Target, an NLP/P60 protein from Salinispora: MGGDGGVGRPGGDPPTIPPGFTLPGHTPTPVIVAVRWALAQVGTPYVFGGDCTSPHSGGAARQCDCSSLMQKAYGAAGFQLPRTTRDQVHAGTAVSDATAIRPGDLIFIPGSEGTVARPRHVGMAIGSGLIVQAPETGDVVKTSELSAWTDRIAAIRRIVPQ

Starting binder, a nanobody: QVQLQESGGGLVQAGGSLRLSCAASGRFSYIGIWGWYRQAPGKEREFVATINQWGLTLYADSVKGRFTISRDNAKNTVYLQMNSLKPEDTAVYYCAAFIESTDPDTGGQTFKTYWGQGTQVTVSS

Structure prediction before any mutation:
């Protein structure tokens, strides 16, 4: 099954309005589409194993987990991703380090169920030091600070050729 | 630029109701998420409710069942229906909107959060 819950992220009442950010003018159109699609799911519940096909109106099986959010966001942009984090970590091309992260890049961390060698959690960079993710059971799709992940990054993948 | 204008605040007795409105004006592509927040004297601003572009609503536990957020996309307006009001609901209520637009200087897509100036709600016992 796909991704997994977070590590106990710093709590707080979750559903805040996202902080502002800007995508550079040269950002590929498919990346803009994927980012927009993922942000449209902010506030919808995380459900482990949910396929993210109807996160606003469907039952729990239609809501998002970490990897189905990525899959459906890029699907809206015309890029097929595998369903699970363990397969998504091999998609696209590798980005060598965190200083080279661009909007749209998938960022992998171990999560509560994984390791650096076998990461089980994924989010999408959206620029300005932010990610969008479906973090864990009991929480909602939200934006989060990339800085909370920096020391735990297991892999970075760029889906859209640039 | 974008401006948010709240209305509908005032003084009400405990058990009463108020309806807040907030309208957006200016140039923007679309409003993704509306929210209501509140700040009582001497306290930090706290989340009350959000509604996204698909109509999904989230509420703070303290207001669930009493408050209802809704949006009218044709009017670029968000509402907060507040029923069964308690003195603890006394606060300045702020609307907020997460809005996408194109930055004219860079050509990039900008996602910004705008805040209204606030409207006072006072619930007397």
């Amino acid at each position: 099954m796909g991704g997994d819950g977070g590590v106990g992220r710093p709590g707080g009442d979750p559903p805040t309005i996202p902080p502002g950010f800007t995508l550079p003018g040269h950002t590929p159109t498919p990346v803009i589409v994927a980012v927009r699609w993922a942000l449209a799911q902010v506030g919808t519940p995380y459900v482990f194993g949910g396929d993210c096909t109807s996160p606003h109106s469907g039952g729990a099986a239609r809501q998002c987990d970490c990897s189905s959010l990525m899959q459906k966001a890029y699907g809206a942009a015309g890029f097929q991703l595998p369903r699970t984090t363990r397969d998504q970590v091999h998609a696209g091309t590798a980005v060598s380090d965190a200083t080279a992260i661009r909007p749209g890049d998938l960022i992998f961390i171990p999560g509560s169920e994984g390791t650096v060698a076998r990461p089980r959690h994924v989010g999408m960079a959206i620029g300005s030091g932010l990610i969008v993710q479906a973090p864990e059971t009991g929480d909602v799709v939200k934006t989060s600070e990339l800085s909370a992940w920096t020391d735990r990054i297991a892999a970075i993948r760029r889906i859209v050729p640039q | 630029q974008v401006q948010l204008q709240e209305s509908g605040g005032g003084l009400v007795q405990a058990g009463g109701s108020l309806r807040l409105s907030c309208a957006a004006s200016g140039r923007f592509s679309y409003i993704g998420i509306w929210g209501w927040y509140r700040q009582a004297p001497g306290k930090e601003r706290e989340f009350v409710a959000t509604i996204n572009q698909w109509g999904l609503t989230l509420y703070a536990d303290s207001v669930k069942g009493r408050f209802t957020i809704s949006r009218d996309n044709a009017k670029n307006t968000v509402y907060l229906q507040m029923n069964s009001l308690k003195p603890e609901d006394t606060a300045v209520y702020y609307c907020a909107a997460f809005i996408e637009s194109t930055d004219p200087d860079t050509g990039g897509q900008t996602f910004k959060t705008y805040w209204g100036q606030g409207t006072q709600v006072t619930v007397s016992s």

The site spans a target loop containing Ile17 and Pro18, a short strand from Phe21 to Leu23, a helix bearing Arg36 and Ala40, and loops around Gly43 and His56. The binder meets the strand with CDR3 and the Gly43 and His56 region with CDR2. Numbering is sequential along each chain and follows no antibody scheme.

All structures and binding effects here are computed rather than measured. Each mutant is made from the running best, initially the starting binder, and its replacements carry forward only if predicted binding improves.

## T110I

Binder Thr110, in CDR3, hydrogen-bonds to target Thr22. Is predicted binding stronger or weaker with T110I?

Neither; it is about equal, so threonine stays. Isoleucine only grazes target Phe21 and Thr22, which suggests that the hydrogen bond is dispensable.

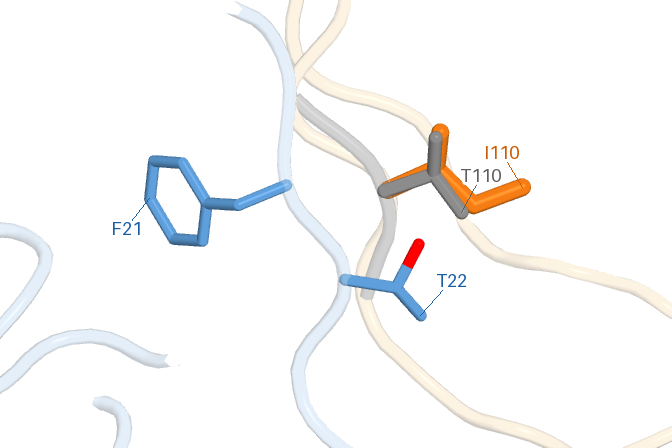
T110I beside target Phe21 and Thr22, with the old side chain gray, the new one orange and target residues blue. Here and below, any dashes link polar atoms that lie close in one sampled model; the discussion ignores those that don't recur across predictions.

## F111E

Binder Phe111, in CDR3, pairs backbones with target Phe21 and rests against Phe21, Leu23 and Leu39. Should the F111E mutant bind worse than the running best?

Yes, it is predicted to bind worse. It cannot be placed reliably, so its contacts are unknown, but a charged carboxylate probably suits this hydrophobic patch poorly.

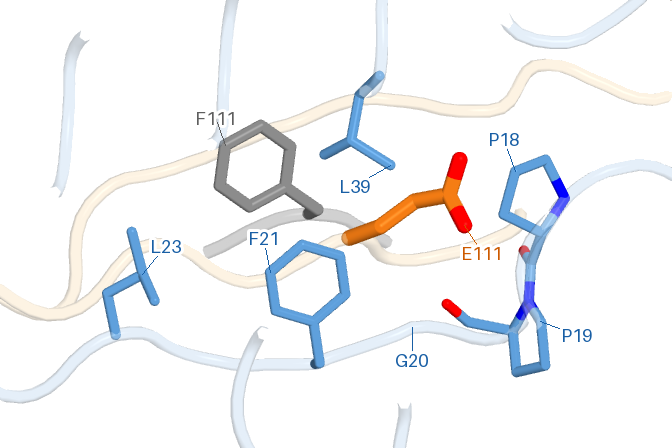
F111E laid onto the earlier pose, near target Phe21, Leu23 and Leu39.

## N52F, L56S and G108D

In the binder's CDR2, Asn52 hydrogen-bonds to target His56, and Leu56 lies against target Gly43 and Thr44. In CDR3, Gly108 skims target Leu23 through Gly25. Are N52F, L56S and G108D together likely to make the binder stickier?

Yes, far stickier by prediction, and all three carry forward. In a shifted pose, Phe52 meets target Val42 and Gly43, while Ser56 has no steady partner. Asp108 contacts target Thr22 and Pro24 and hydrogen-bonds to the Gly25 backbone. Binder Tyr37 and Thr113 lose hydrogen bonds. The added CDR3 contacts may help, but no single replacement can be credited.

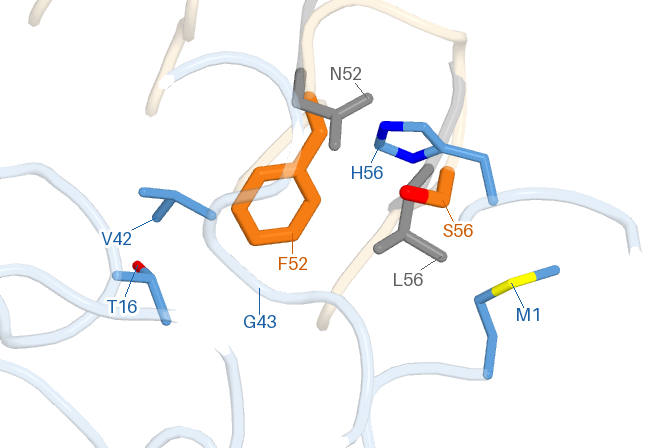
N52F and L56S near target Val42, Gly43 and His56, with the old binder laid onto the new pose.

## Q109V

Binder Gln109, in CDR3, leans on target Leu23 and shares a backbone hydrogen bond with it. Does Q109V make predicted binding stronger or weaker?

Stronger, and valine is kept. The backbone bond persists, and binder Thr110 regains its bond to target Thr22. Valine branches at its beta carbon and favors an extended backbone, which may steady the pairing with the target strand.

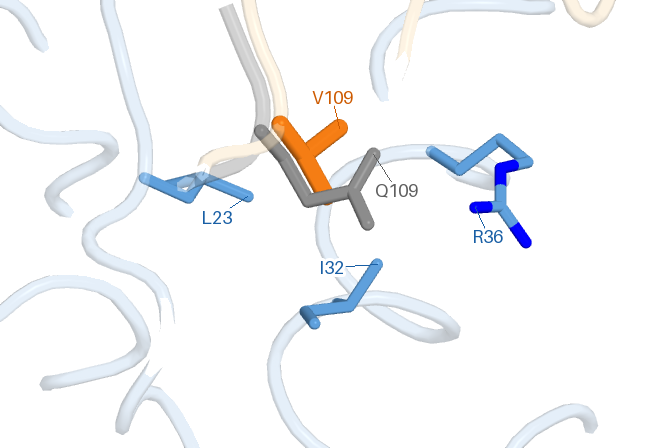
Q109V beside target Leu23, Ile32 and Arg36.

## F98L

Binder Phe98, in CDR3, covers target Ile17 and Pro18. Should we expect worse binding from F98L?

Yes, the prediction is worse. Leucine reaches only Pro18, and binder Tyr30 and Trp54 lose contacts with the target helix, although Ser56 gains target His56. The broad aromatic ring probably fills this space better.

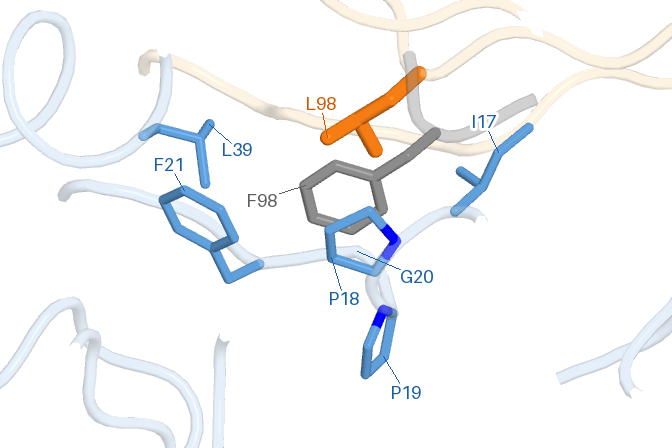
F98L near target Ile17, Pro18 and Leu39.

## F52N

Binder Phe52 sits against target Val42 and Gly43. Is F52N, which restores the starting residue, likely to make the binder stickier?

Yes, it is predicted to be stickier and becomes the running best. The pose shifts, and Asn52 nestles against target Ala40, hydrogen-bonding to its backbone. Binder Trp54 settles onto target Trp37 and Ala40, and binder Tyr37 recovers its bond to the target Ile17 backbone. A small polar residue seems to suit this helix end, so the earlier triple replacement probably succeeds despite Phe52.

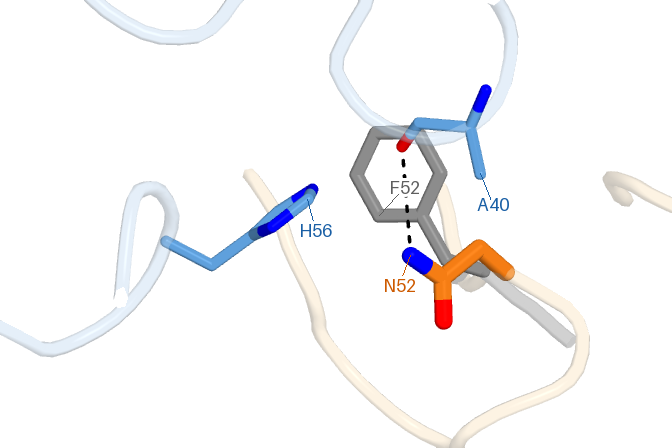
F52N near target Ala40 and His56, with the old binder laid onto the new pose.

## L58N

Binder Leu58, in CDR2, touches target Gly43, Thr44 and His56. Which word fits the predicted binding of L58N, stronger or weaker?

Weaker, by a large margin. Asparagine meets target Pro15 and hydrogen-bonds to the Gly43 backbone, while binder Asn52, Trp54 and Phe98 lose packing against the helix. The new bond apparently cannot repay the loss of leucine's nonpolar surface.

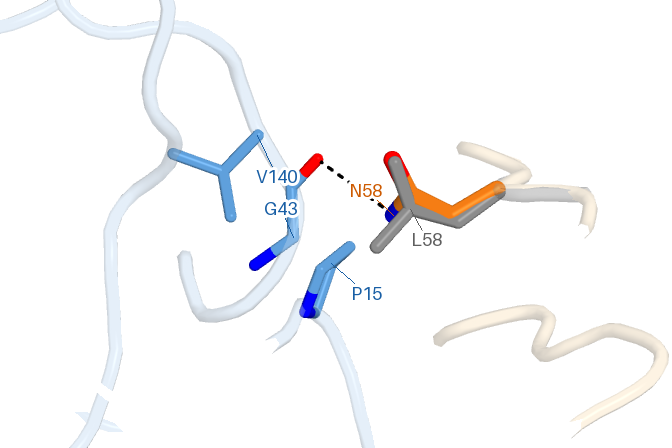
L58N near target Pro15 and Gly43, with the old binder laid onto the new pose.

## T106R, G107R and T110A

In CDR3, binder Thr106 and Gly107 brush target Gly25, and Thr110 bonds to target Thr22. Should T106R, G107R and T110A together worsen binding?

Yes, predicted binding is far worse. Arg107 presses on target Gly25, Arg106 still only brushes it, and Ala110 cannot make threonine's bond. Added positive charge, lost glycine flexibility or lost branching could each contribute.

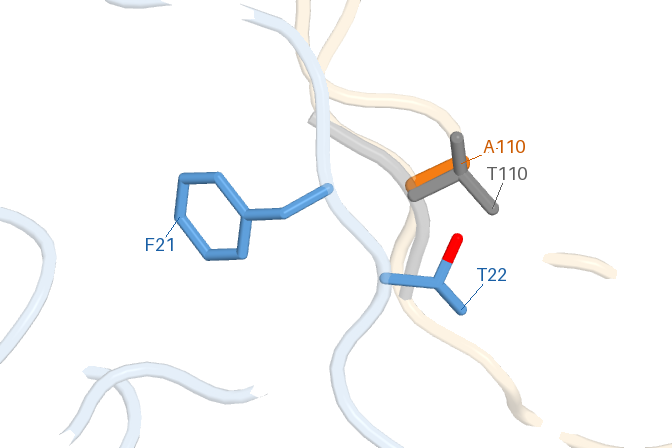
T110A beside target Phe21 and Thr22.

## L58T

Binder Leu58 still spans target Gly43, Thr44 and His56. Is L58T likely to give a stickier binder?

No, it is expected to be less sticky. Threonine contacts target Pro15 instead, and the same helix packing disappears as with asparagine, despite gains elsewhere. This position seems to need a longer hydrophobic side chain.

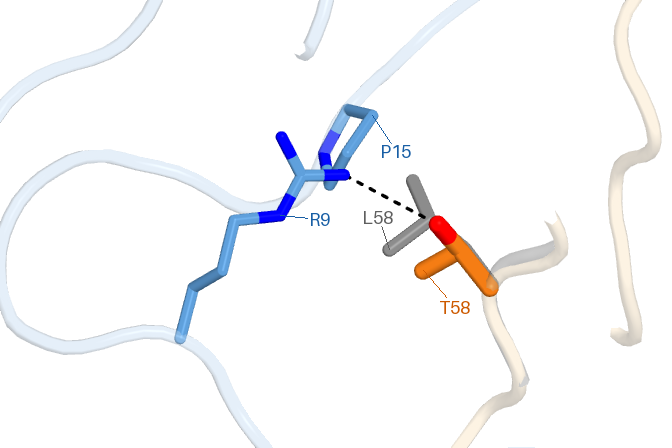
L58T near target Arg9 and Pro15, with the old binder laid onto the new pose.

## T110N

Binder Thr110 hydrogen-bonds to target Thr22. Is computed binding stronger or weaker with T110N?

Weaker. Asparagine keeps the bond, so the contacts do not explain the drop. Since isoleucine is tolerated without that bond, the beta branching it shares with threonine may matter more.

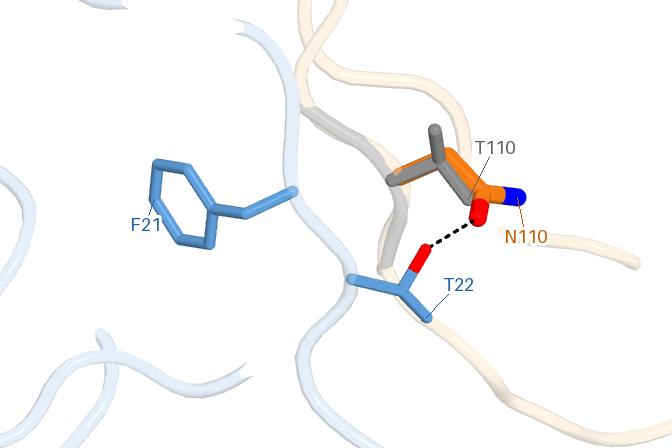
T110N beside target Phe21 and Thr22.

## I33L, N52Q and S56R

Binder Ile33, in CDR1, lightly touches target Ile17, Pro18, Leu39 and Ala40. Binder Asn52 bonds to the target Ala40 backbone, and Ser56 rests on target His56. Should a mutant with I33L, N52Q and S56R bind worse than the running best?

Yes, far worse by prediction. Leu33 meets target Ile17, Gln52 hydrogen-bonds to target Gln41, Val42, Thr44 and His56, and Arg56 bonds to the backbone around target His56. Yet the Ala40 bond is gone, and binder Leu58 leaves target Thr44 and His56. The longer side chains may disrupt packing worth more than their new bonds, though their effects cannot be separated.

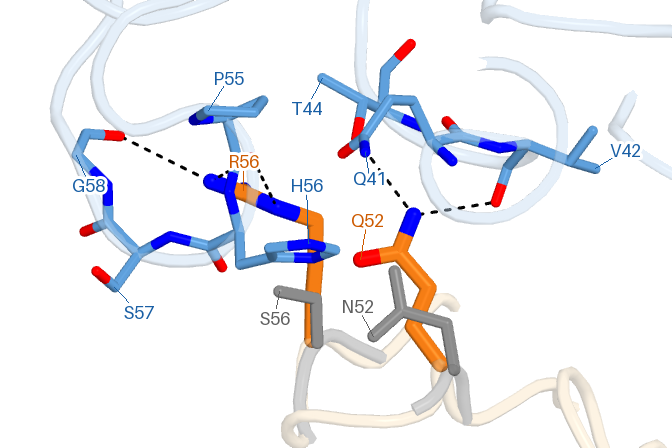
N52Q and S56R near target Gln41, Thr44 and His56, with the old binder laid onto the new pose.

## W54Y

Binder Trp54, in CDR2, lies against target Trp37 and Ala40. Is W54Y likely to make the binder stickier?

Yes, it is predicted to be stickier, and tyrosine carries forward. It keeps both partners as the pose shifts. Binder Tyr37 moves its hydrogen bond from target Ile17 to Thr16, which binder Phe47 also meets, while Phe98 leaves target Ile17. The smaller ring may let the whole binder seat better.

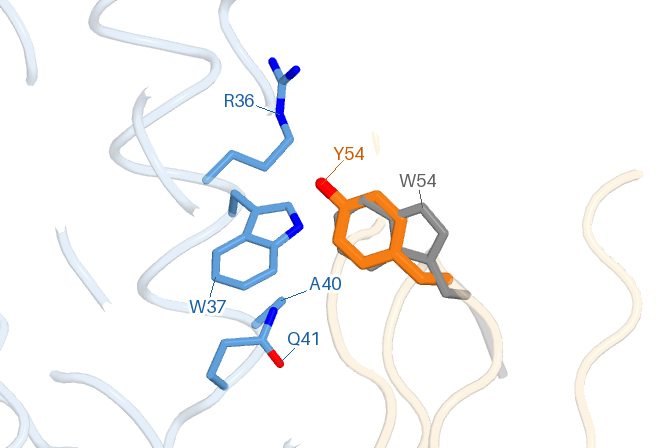
W54Y beside target Trp37 and Ala40.

## D108Y

Binder Asp108 contacts target Thr22 and Pro24 and bonds to the Gly25 backbone. Does D108Y give stronger or weaker predicted binding?

Much weaker. Tyrosine touches all three residues but makes no hydrogen bond. Its bulk, or the loss of negative charge, may be responsible.

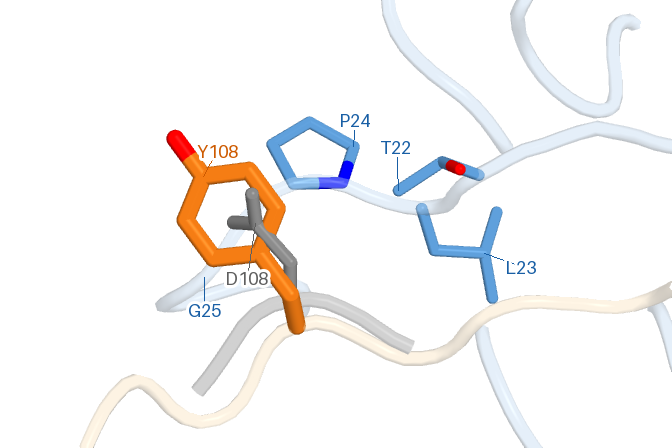
D108Y beside target Thr22, Pro24 and Gly25.

## Q53Y, L58S and D108L

Binder Gln53, in CDR2, grazes target Arg36 and Ala40. Leu58 covers target Gly43, Thr44 and His56, and Asp108 holds target Thr22, Pro24 and Gly25. Should Q53Y, L58S and D108L together worsen binding?

Yes, the predicted loss is large. The pose shifts, Tyr53 finds no steady partner, Ser58 meets only target Pro15, and Leu108 keeps only target Thr22. This fits the earlier losses at binder positions 58 and 108, without isolating either.

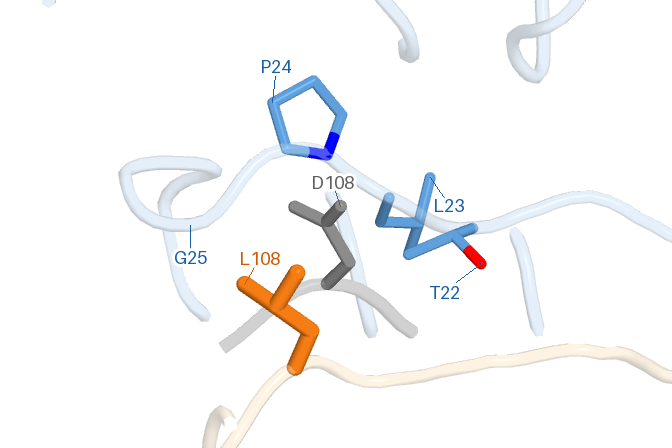
D108L beside target Thr22, Pro24 and Gly25.

## S56A

Binder Ser56 rests on target His56. Is S56A likely to make the binder stickier?

No, predicted binding is about unchanged, so serine stays. Alanine makes the same contact, suggesting that the hydroxyl adds little.

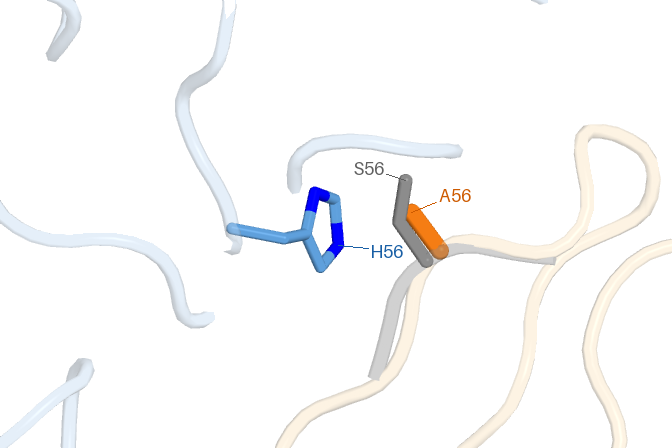
S56A beside target His56.

## Y54I, T57Y and V109S

Binder Tyr54 contacts target Trp37 and Ala40, Thr57 in CDR2 skims target His56, and Val109 pairs backbones with target Leu23. With Y54I, T57Y and V109S, is predicted binding stronger or weaker?

Far weaker. In a shifted pose, Ile54 leaves the helix for target His56, Tyr57 has no lasting contact, and binder Leu58 loses target Thr44 and His56. Ser109 keeps the backbone bond. Losing the ring against the helix is a plausible cause, but the other replacements may share the blame.

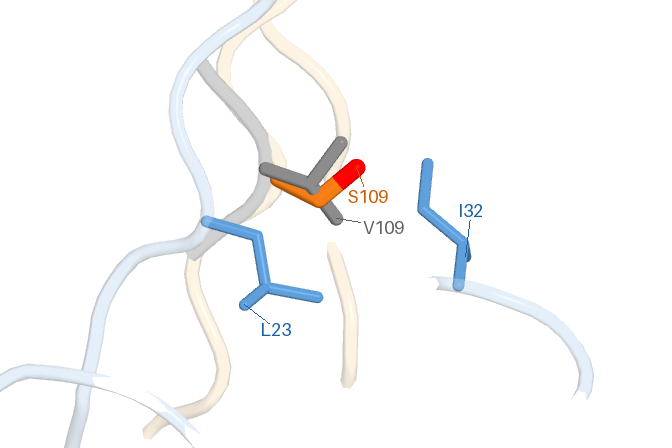
V109S beside target Leu23 and Ile32.

## D108E

Binder Asp108 lies on target Thr22 and Pro24, bonded to the Gly25 backbone. Should the D108E mutant bind worse than the running best?

No, it is predicted to bind about equally, and aspartate stays. Glutamate keeps the packing but drops the Gly25 bond, and binder Thr110 loses its own bond, while Ile33 and Phe98 gain contacts with target Pro18 and Ile17. An acidic group may matter more than the exact bond, although no salt bridge appears here.

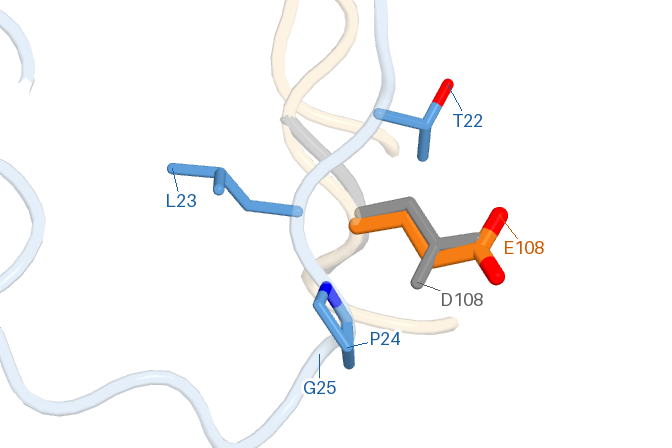
D108E beside target Thr22, Pro24 and Gly25.

## The best design and what the target favors

The best design carries W54Y, L56S, G108D and Q109V, and is predicted, with a confidently modelled interface, to bind far better than the start: QVQLQESGGGLVQAGGSLRLSCAASGRFSYIGIWGWYRQAPGKEREFVATINQYGSTLYADSVKGRFTISRDNAKNTVYLQMNSLKPEDTAVYYCAAFIESTDPDTGDVTFKTYWGQGTQVTVSS

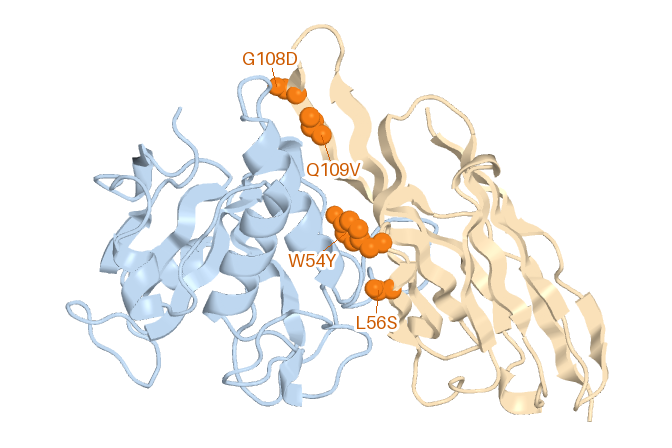
The final complex, with the target pale blue, the binder pale orange and side chains that differ from the start as orange spheres.

The predictions favor a CDR3 that pairs backbones with the target strand at Phe21 and Leu23. They prefer beta-branched residues at binder positions 109 and 110, an acidic one at 108, and phenylalanines at 98 and 111 over the hydrophobic surface of target Pro18, Phe21, Leu23 and Leu39. Binder Glu100 forms a salt bridge with target Arg36, and framework Tyr37, Phe47 and Trp115 meet the target loop from Pro14 to Ile17, though no mutant tests these positions.

In CDR2, the predictions favor asparagine at 52 and tyrosine at 54 against the target helix, a small residue at 56, and leucine at 58 across target Gly43, Thr44 and His56. They disfavor glutamate at 111, leucine at 98, asparagine at 110, a bulky ring at 108 and short polar residues at 58. On this target, extra hydrogen bonds appear to be a poor trade for well-fitted packing.